# Design review: a minibinder against a DUF3124 domain-containing protein

This site on a DUF3124 domain-containing protein from Candidatus Accumulibacter poses a mixed chemical problem. A strand offers backbone groups that need hydrogen-bond partners, while the surface beside it mixes aromatic rings with a histidine and charged side chains. All structures and binding changes reported here are a computational model's predictions, and none was observed experimentally.

Target sequence: MNPARNSSRSRHQVYGCSARLASALTLACLLPTALAEGIEAPTKGQTVYVPIYSAIRHGNVGSSGTPDSTLMSVLVSVRNTDPSNPIRIVAAPYYNTEGALIRNSVPTPKVVPPFGTFELFVELRENAGGSGANYAIKWDAAAPVSPPTIEALHSRFQAGYSVAFISRGRAISEP

Starting binder, 71 residues: DKINVNGQEFEVEAVIPIKEGVTIYLYRLDDNIIVEVKIIDKDGKKTYNILGFPEEEAAKAYAKALVKALQ

In silico complex, binder last:
């Protein structure tokens, strides 16, 4: 009597349909959390920490007992990424490896227009900062704006040297 | 996380001797993988090529090409 109906495939499929639907709902719930936006939230100001390698220590420790040390030129850029609003660079204190203030490279606020760039330069022969120097750049705006992109291009293109790398700013506080 | 150089694999952060006076260094600095070539000539004069890469694949490709070119 009644071999499991050939629709027993269908009866299994009925159970399978319930399990598949539950599995699909579970998968859908997981997918949205994996997506991330690349656009930073607008803000009216930040302090941005920028690593500055005024020199690097590298290589093996030689007969002198110290590793090689190479001085860098550093071009720091503050790029206003907002298409409509200016930003203001309020201060750019430069600290050495020990955290001592060397100078404020923006003693008077500077306006950076939409898509404009403000630049700072650490000269090749300057060694006051050392390998652990930084800029703590403070900026603001009258309204929430796309936060600026802040980078430091480290380079040395002289006899015996071909050096290039970038450090990126990291926001450490907001007003 | 390994770079194949001369049939050997190295982790990022490695020292790769190529030949007398020629060494490749791989290390992290900030968000970079640095590929450094250090050349010491017969007089002891040092030459450096130091390039930062944001991604390990680019650093590995560059290091592999350097090994081939500097042998």
């Amino acid at each position: 009597m009644n071999p499991a109906r050939n629709s027993s495939r269908s009866r299994h499929q009925v159970y399978g349909c319930s399990a598949r639907l539950a599995s699909a709902l579970t998968l859908a719930c997981l997918l949205p959390t994996a997506l991330a936006e690349g656009i930073e939230a607008p803000t009216k100001g930040q302090t941005v920490y920028v690593p500055i390698y005024s020199a690097i220590r590298h290589g093996n420790v030689g007969s002198s007992g110290t590793p090689d040390s190479t001085l860098m030129s550093v071009l720091v850029s503050v790029r206003n990424t907002d298409p409509s609003n200016p930003i203001r660079i309020v201060a750019a204190p430069y600290y050495n490896t020990e955290g001592a203030l060397i100078r404020n490279s923006v003693p008077t606020p500077k306006v950076v227009p939409p898509f404009g760039t403000f630049e700072l330069f650490v000269e090749l022969r300057e060694n006051a900062g050392g390998s652990g120097a930084n800029y703590a750049i403070k900026w603001d705006a009258a309204a929430p704006v796309s936060p600026p992109t802040i980078e430091a291009l480290h380079s040395r293109f002289q006899a015996g040297y071909s050096v290039a790398f970038i450090s990126r700013g990291r926001a450490i506080s907001e007003p | 996380d390994k770079i194949n150089v001369n049939g050997q694999e190295f982790e990022v952060e490695a020292v790769i001797p190529i030949k007398e006076g020629v060494t490749i260094y791989l290390y992290r600095l900030d968000d970079n993988i640095i590929v450094e070539v250090k050349i010491i000539d017969k007089d002891g004069k040092k030459t450096y090529n130091i390039l930062g890469f944001p991604e390990e694949e680019a650093a590995k490709a560059y290091a592999k090409a350097l090994v081939k070119a500097l042998q």

In the starting model, the binder's sixth strand paired through Tyr48, Ile50 and Gly52 with the backbone of the target's Gly160, Ser162 and Ala164. Neighbouring binder strands reached the target's Tyr53, His58, Asp68 and Phe165. Each step below altered the best design so far. Swapped residues always belong to the binder, and the residues they touch belong to the target.

Step 1. T23S, E57R and A63L changed a strand residue and two helix residues, none in steady contact with the target. After these swaps, predicted affinity was far lower, and the starting design stayed. The new side chains made no steady contact either, although the binder's Pro54 now packed on the target's Arg168. The contacts did not explain the loss.

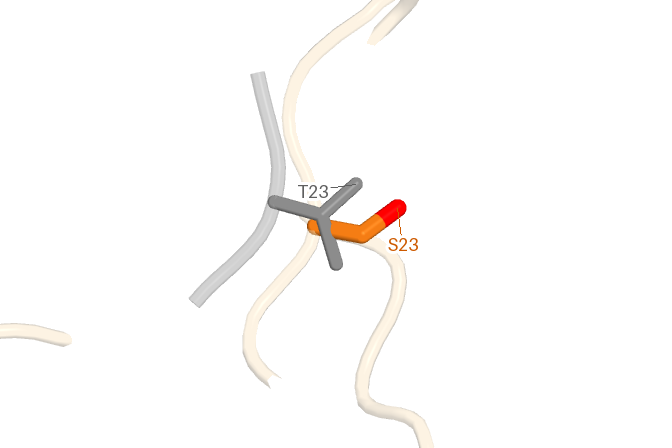
T23S, with the old side chain gray and the new one orange; target residues, blue in these close-ups, are too distant to be drawn here. Only one of the repeated predictions is pictured each time, with dashes for its possible hydrogen bonds; a bond that most other predictions lack is treated as absent in the text.

Step 2. Y25R replaced a ring lying against the target's loop at Gly59 and Asn60. G52A altered a residue paired with the backbone of Ala164, and A61I a helix position with no steady contact. The swaps appeared to compromise predicted binding severely and were dropped. No reliable pose emerged. Losing the flat ring, or adding a methyl group at the paired strand, could have been responsible.

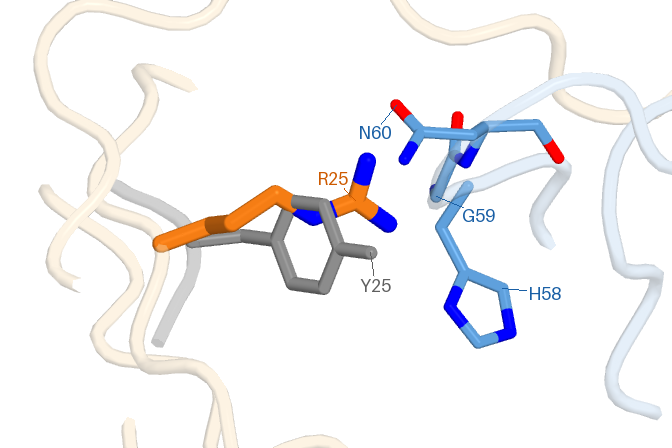
Y25R laid onto the earlier pose, beside the target's His58, Gly59 and Asn60.

Step 3. D30T changed a loop residue resting on Tyr53 and Ser167, and L51W a sixth-strand residue that only grazed Ala164. Carrying both, the binder was improved in predicted binding and became the best design so far. Thr30 kept the same partners, while Trp51 packed properly on Ala164. The broad indole probably covered more surface, and uncharged threonine may have sat more easily against an aromatic ring, but their shares could not be separated.

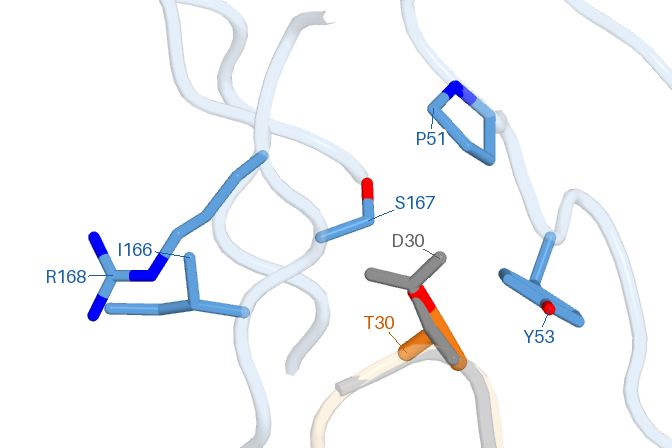
D30T among the target's Pro51, Tyr53, Ile166, Ser167 and Arg168.

Step 4. K38R changed a lysine salt-bridged to Asp68, while E20P and K60R changed residues without steady contacts. The combination seemed to hurt predicted binding badly and was discarded. Arg38 kept the bridge, but the pose shifted: the binder's Tyr27 packed on His58, and its Glu36 no longer sat near the like-charged Asp68. Those changes looked harmless or helpful, so they left the loss unexplained.

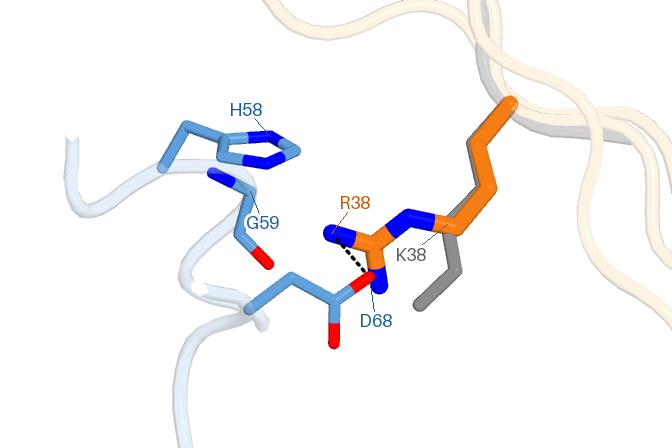
K38R near the target's His58, Gly59 and Asp68, with the old binder laid onto the new pose.

Step 5. Y27F removed the hydroxyl from a ring that brushed Ile56 and His58, and I34M replaced a branched side chain packed on Phe165. By prediction, the pair likely made a far looser binder than the best design so far, and it was set aside. The model could not place it with confidence, leaving no contacts to explain why such mild swaps cost so much.

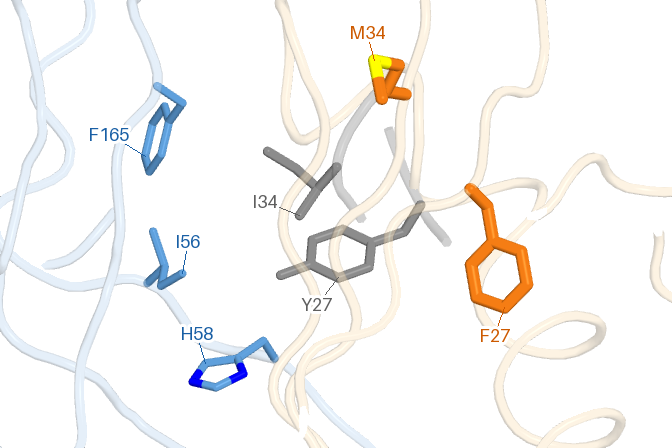
I34M and Y27F laid onto the earlier pose, with the target's Ile56, His58 and Phe165.

Step 6. E36Q neutralized a glutamate that hydrogen-bonded to and packed on His58, close to the negative Asp68. I50A shortened a residue that paired with Ser162 and Ala164 and packed on Val163. After these swaps, computed affinity was far lower, and neither was kept. The pose was uncertain. Any relief of charge repulsion may have been outweighed by lost hydrophobic packing or a weaker bond to the histidine.

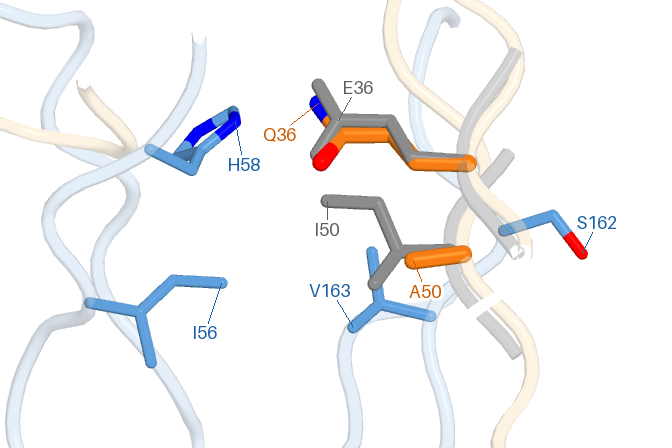
I50A and E36Q laid onto the earlier pose, with the target's Ile56, His58, Ser162 and Val163.

Step 7. Y27F, at the ring lightly touching Ile56 and His58, came with E9D and L26I, at positions lacking steady contacts. The set appeared to compromise predicted binding and was not retained. Phe27 packed on His58, while Asp9 and Ile26 stayed clear of the target. The closer ring contact brought no net benefit, for reasons the interface did not reveal.

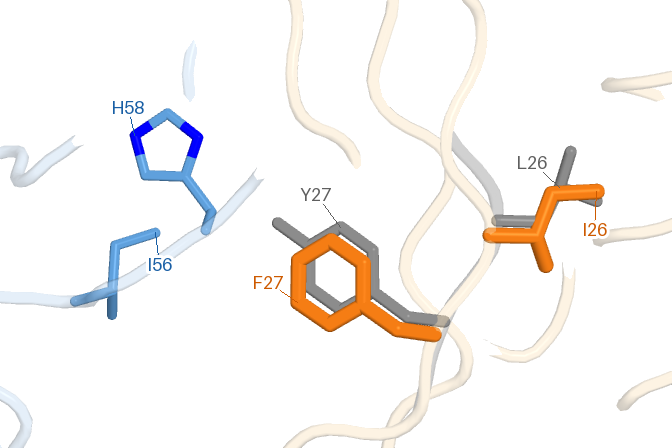
Y27F and L26I, with the target's Ile56 and His58.

Step 8. V15P changed a strand residue just reaching Asn60, and D31N a loop residue just reaching Arg168. Carrying them, the binder was greatly impaired in predicted binding, so both were dropped. No dependable pose was found. Proline lacks a backbone NH and may have disrupted the binder's sheet, while asparagine may have given up a weak attraction to the arginine.

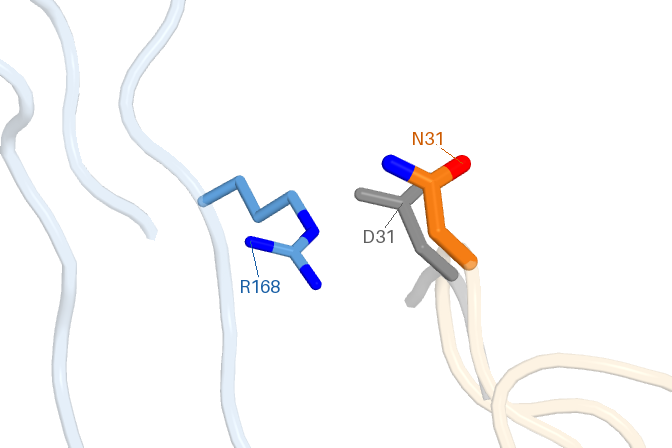
D31N laid onto the earlier pose, near the target's Arg168.

Step 9. N32D altered a hydrogen-bond partner of the Ile166 backbone, and N49S a residue grazing Ser162. Y48H replaced a tyrosine that packed on His58, Asp68 and Tyr161, hydrogen-bonded to Asp68, and paired with Gly160 and Ser162. These changes seemed to hurt predicted binding greatly and were rejected. The model settled on no clear pose. Histidine probably fell short of the tyrosine's reach, and aspartate lacks asparagine's hydrogen-bond-donating amide.

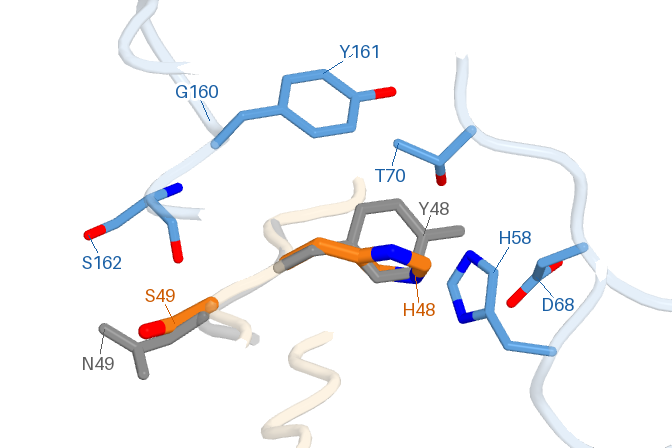
Y48H and N49S laid onto the earlier pose, with the target's His58, Asp68, Tyr161 and Ser162.

Step 10. V15R, Y27M and D31K changed residues in slight contact with, respectively, Asn60, the Ile56 and His58 pair, and Arg168. The model suggested that they likely made a much looser binder, and none was carried forward. Its placement was unreliable. Lys31 may have been repelled by Arg168, though the loss of the ring at 27 was another possible cause.

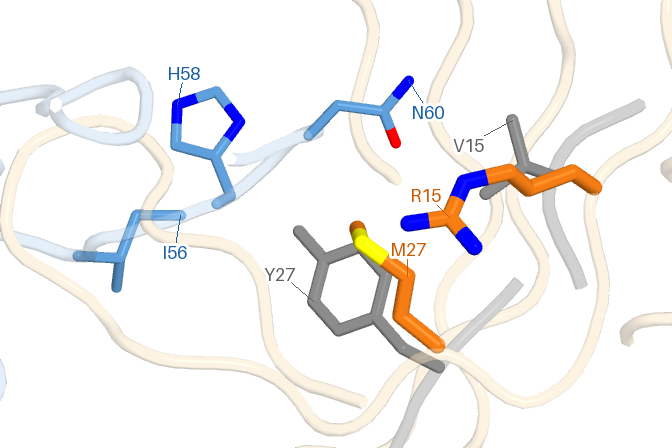
Y27M and V15R laid onto the earlier pose, with the target's Ile56, His58 and Asn60.

Step 11. D31S changed the aspartate near Arg168, and K46H a lysine salt-bridged to Asp68. After the swaps, predicted affinity was much lower, and the step 3 design stayed. No trustworthy pose resulted. Histidine is shorter than lysine and mostly uncharged at neutral pH, so it probably could not sustain the bridge. Removing the negative charge at 31 may also have counted.

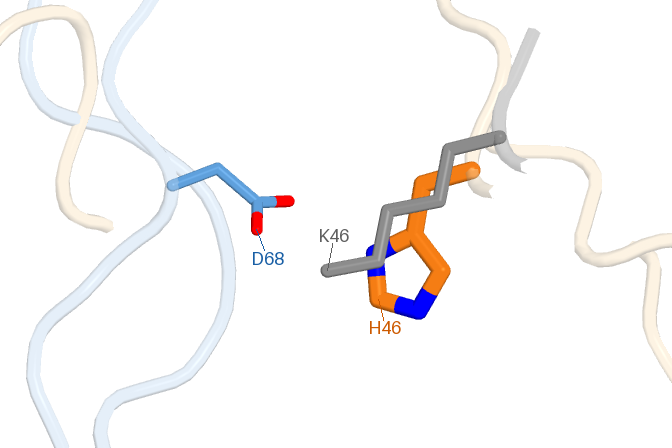
K46H laid onto the earlier pose, beside the target's Asp68.

Step 12. N6D changed a loop residue without steady contact, I34M the residue on Phe165, and T47S the residue on Gly160. Together they appeared to boost predicted binding, giving a new best design so far. Met34 and Ser47 kept the same partners, and Asp6 made no steady contact. Flexible methionine may have fitted the phenyl ring better, but the contacts singled out no cause. Its presence here showed that Met34 was not inherently harmful, despite step 5.

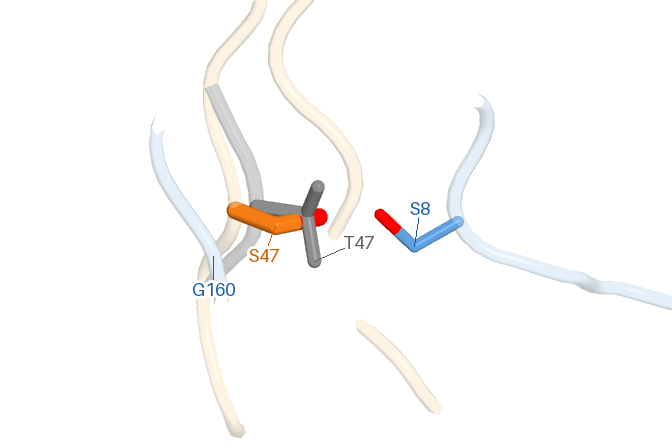
T47S near the target's Ser8 and Gly160, with the old binder laid onto the new pose.

Step 13. E36Y replaced the glutamate bonded to His58, and Y48H the tyrosine spanning His58, Asp68 and Tyr161. Carrying both, the binder was heavily impaired in modelled binding and was discarded. It had no convincing pose. As in step 9, His48 may have been too short, and a bulky Tyr36 could have crowded the target's histidine.

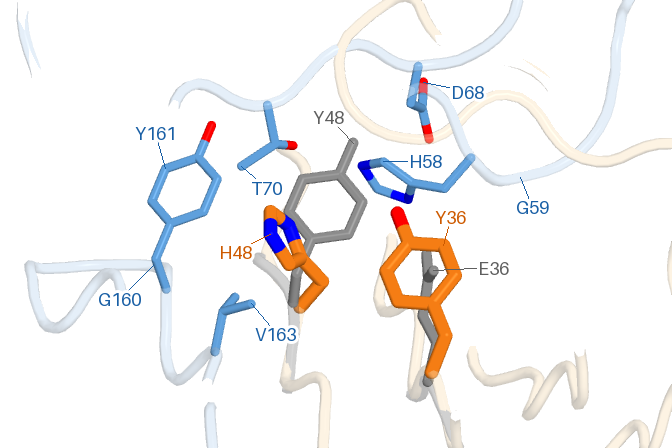
Y48H and E36Y laid onto the earlier pose, with the target's His58, Asp68, Tyr161 and Val163.

Step 14. Y25T removed the ring against Gly59 and Asn60, and F53V shrank a sixth-strand residue with no steady target contact. The pair seemed to hurt predicted binding severely and was dropped. The pose was again uncertain. Like arginine in step 2, threonine offered no aromatic ring to lay on that loop, although Val53 might instead have weakened the binder's own packing.

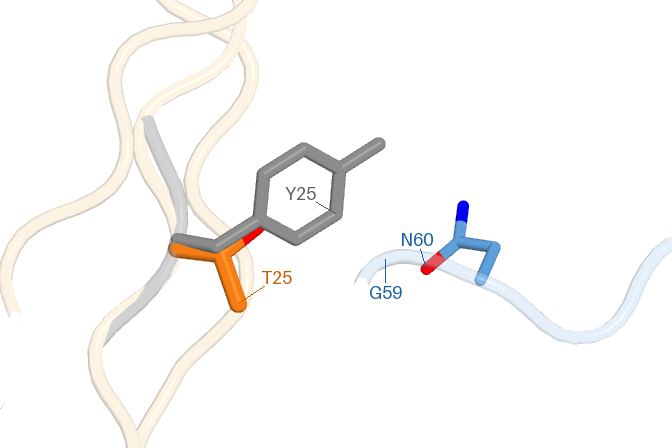
Y25T laid onto the earlier pose, beside the target's Gly59 and Asn60.

Step 15. S47T and W51L restored two starting residues. Ser47 had rested on Gly160, and Trp51 by now packed on both Phe157 and Ala164. The reversions likely made a looser binder in the model and were not kept. Thr47 still met Gly160, but Leu51 reached only Ala164. The pose shifted, bringing the binder's Ile3 and Val5 onto the target's Val61 and Pro67, and its Asp6 into a salt bridge with the target's Arg57. These gains apparently did not compensate. Together with step 3, this suggested a role for the indole, without isolating it.

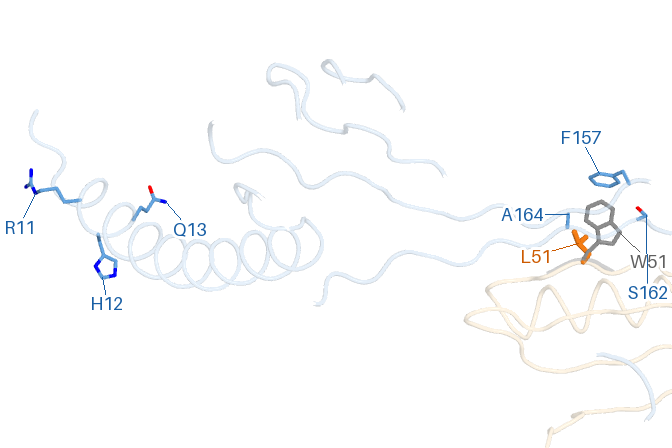
W51L with the target's Phe157, Ser162 and Ala164, and its Arg11, His12 and Gln13.

Step 16. Y27W enlarged a ring grazing His58, and L29A shortened a leucine packed on Tyr53 and Phe165. After these swaps, predicted affinity was far lower, and both were rejected. Trp27 packed on Ile56 and His58, while Ala29 kept Tyr53 but lost Phe165. A gap in this aromatic patch plausibly cost more than the larger ring supplied.

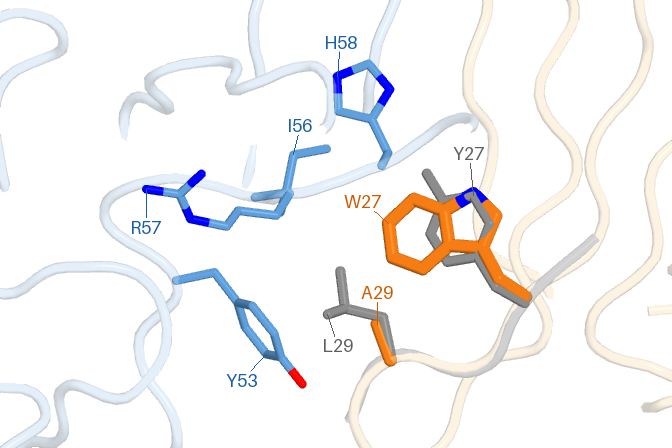
L29A and Y27W with the target's Tyr53, Ile56, Arg57 and His58, the old binder laid onto the new pose.

Step 17. G52I added a branched side chain where the backbone paired with Ala164, while L66I and A69Q changed helix residues without steady contacts. The swaps appeared to compromise computed binding greatly and were discarded. No reliable complex formed in the model. As with alanine in step 2, there may have been no room for a side chain at 52.

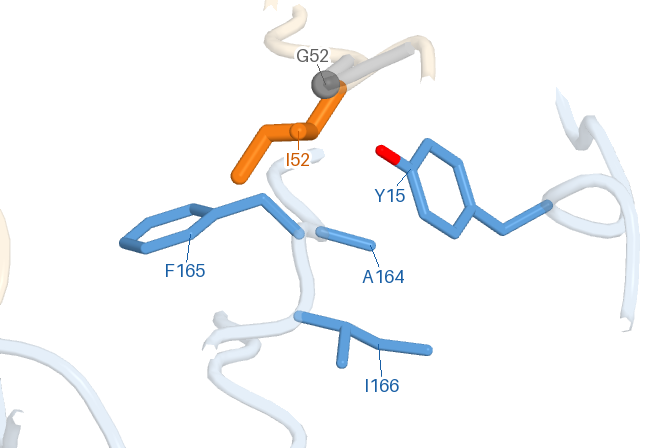
G52I laid onto the earlier pose, with the target's Tyr15, Ala164, Phe165 and Ile166.

Step 18. K46R, N49H and G52P changed, in turn, a salt-bridge partner of Asp68, a residue skimming Ser162, and the glycine paired with Ala164. Carrying them, the binder was strongly impaired in predicted binding, and they were dropped. Its pose could not be established. Proline adds bulk and removes the backbone NH, so it probably disturbed strand pairing, though the other swaps may have contributed.

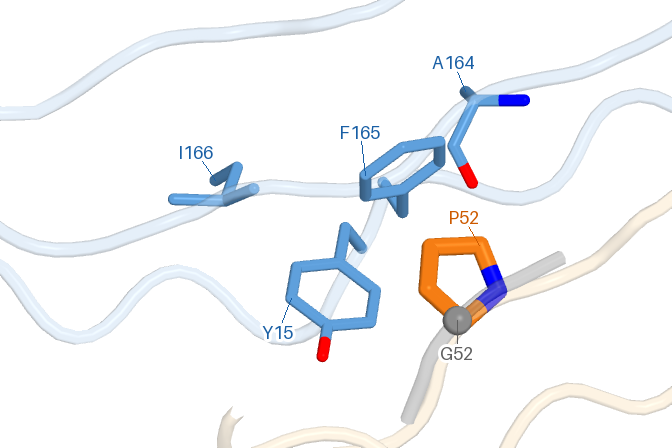
G52P laid onto the earlier pose, with the target's Tyr15, Ala164, Phe165 and Ile166.

The best design overall came from step 12 and carried N6D, D30T, I34M, T47S and L51W. It was predicted to bind far better than the start, with a confidently modelled interface.

Final binder: DKINVDGQEFEVEAVIPIKEGVTIYLYRLTDNIMVEVKIIDKDGKKSYNIWGFPEEEAAKAYAKALVKALQ

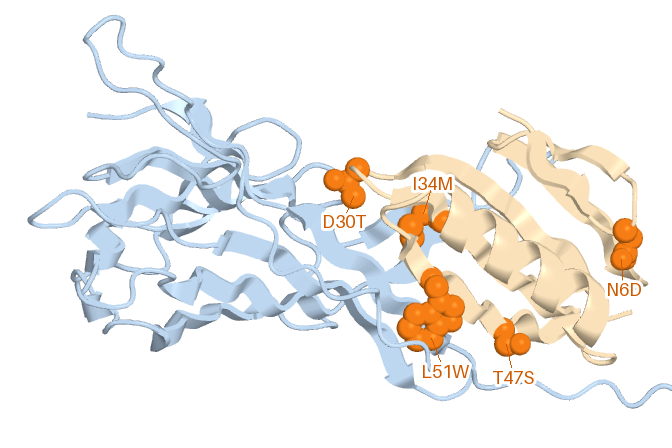
The final complex, with the target pale blue, the binder pale orange and side chains that differ from the start as orange spheres.

The predictions favored a binder strand paired with the target's Gly160, Ser162 and Ala164. Along that strand, they favored tyrosine at 48 to span His58, Asp68 and Tyr161, a substantial hydrophobic side chain at 50 against Val163 and His58, tryptophan at 51 over Phe157 and Ala164, and glycine at 52. Small Ser47 sat against Gly160.

Beside the strand, the favored design covered the target's Tyr53 and Phe165 with Leu29, Thr30 and Met34, and laid Tyr25 on the Gly59 and Asn60 loop. Its Asn32 bonded to the Ile166 backbone and its Glu36 to His58, while Lys38 and Lys46 met the charge of Asp68.

The predictions disfavored variants that put a side chain at 52, shrank 29, 48 or 50, replaced Tyr25, Tyr27 or Asp31, changed the lysines facing Asp68, or introduced proline into a strand. Extra contact with His58 from position 27 never came with a predicted gain. Because every step combined swaps, these preferences remained inferences about individual positions.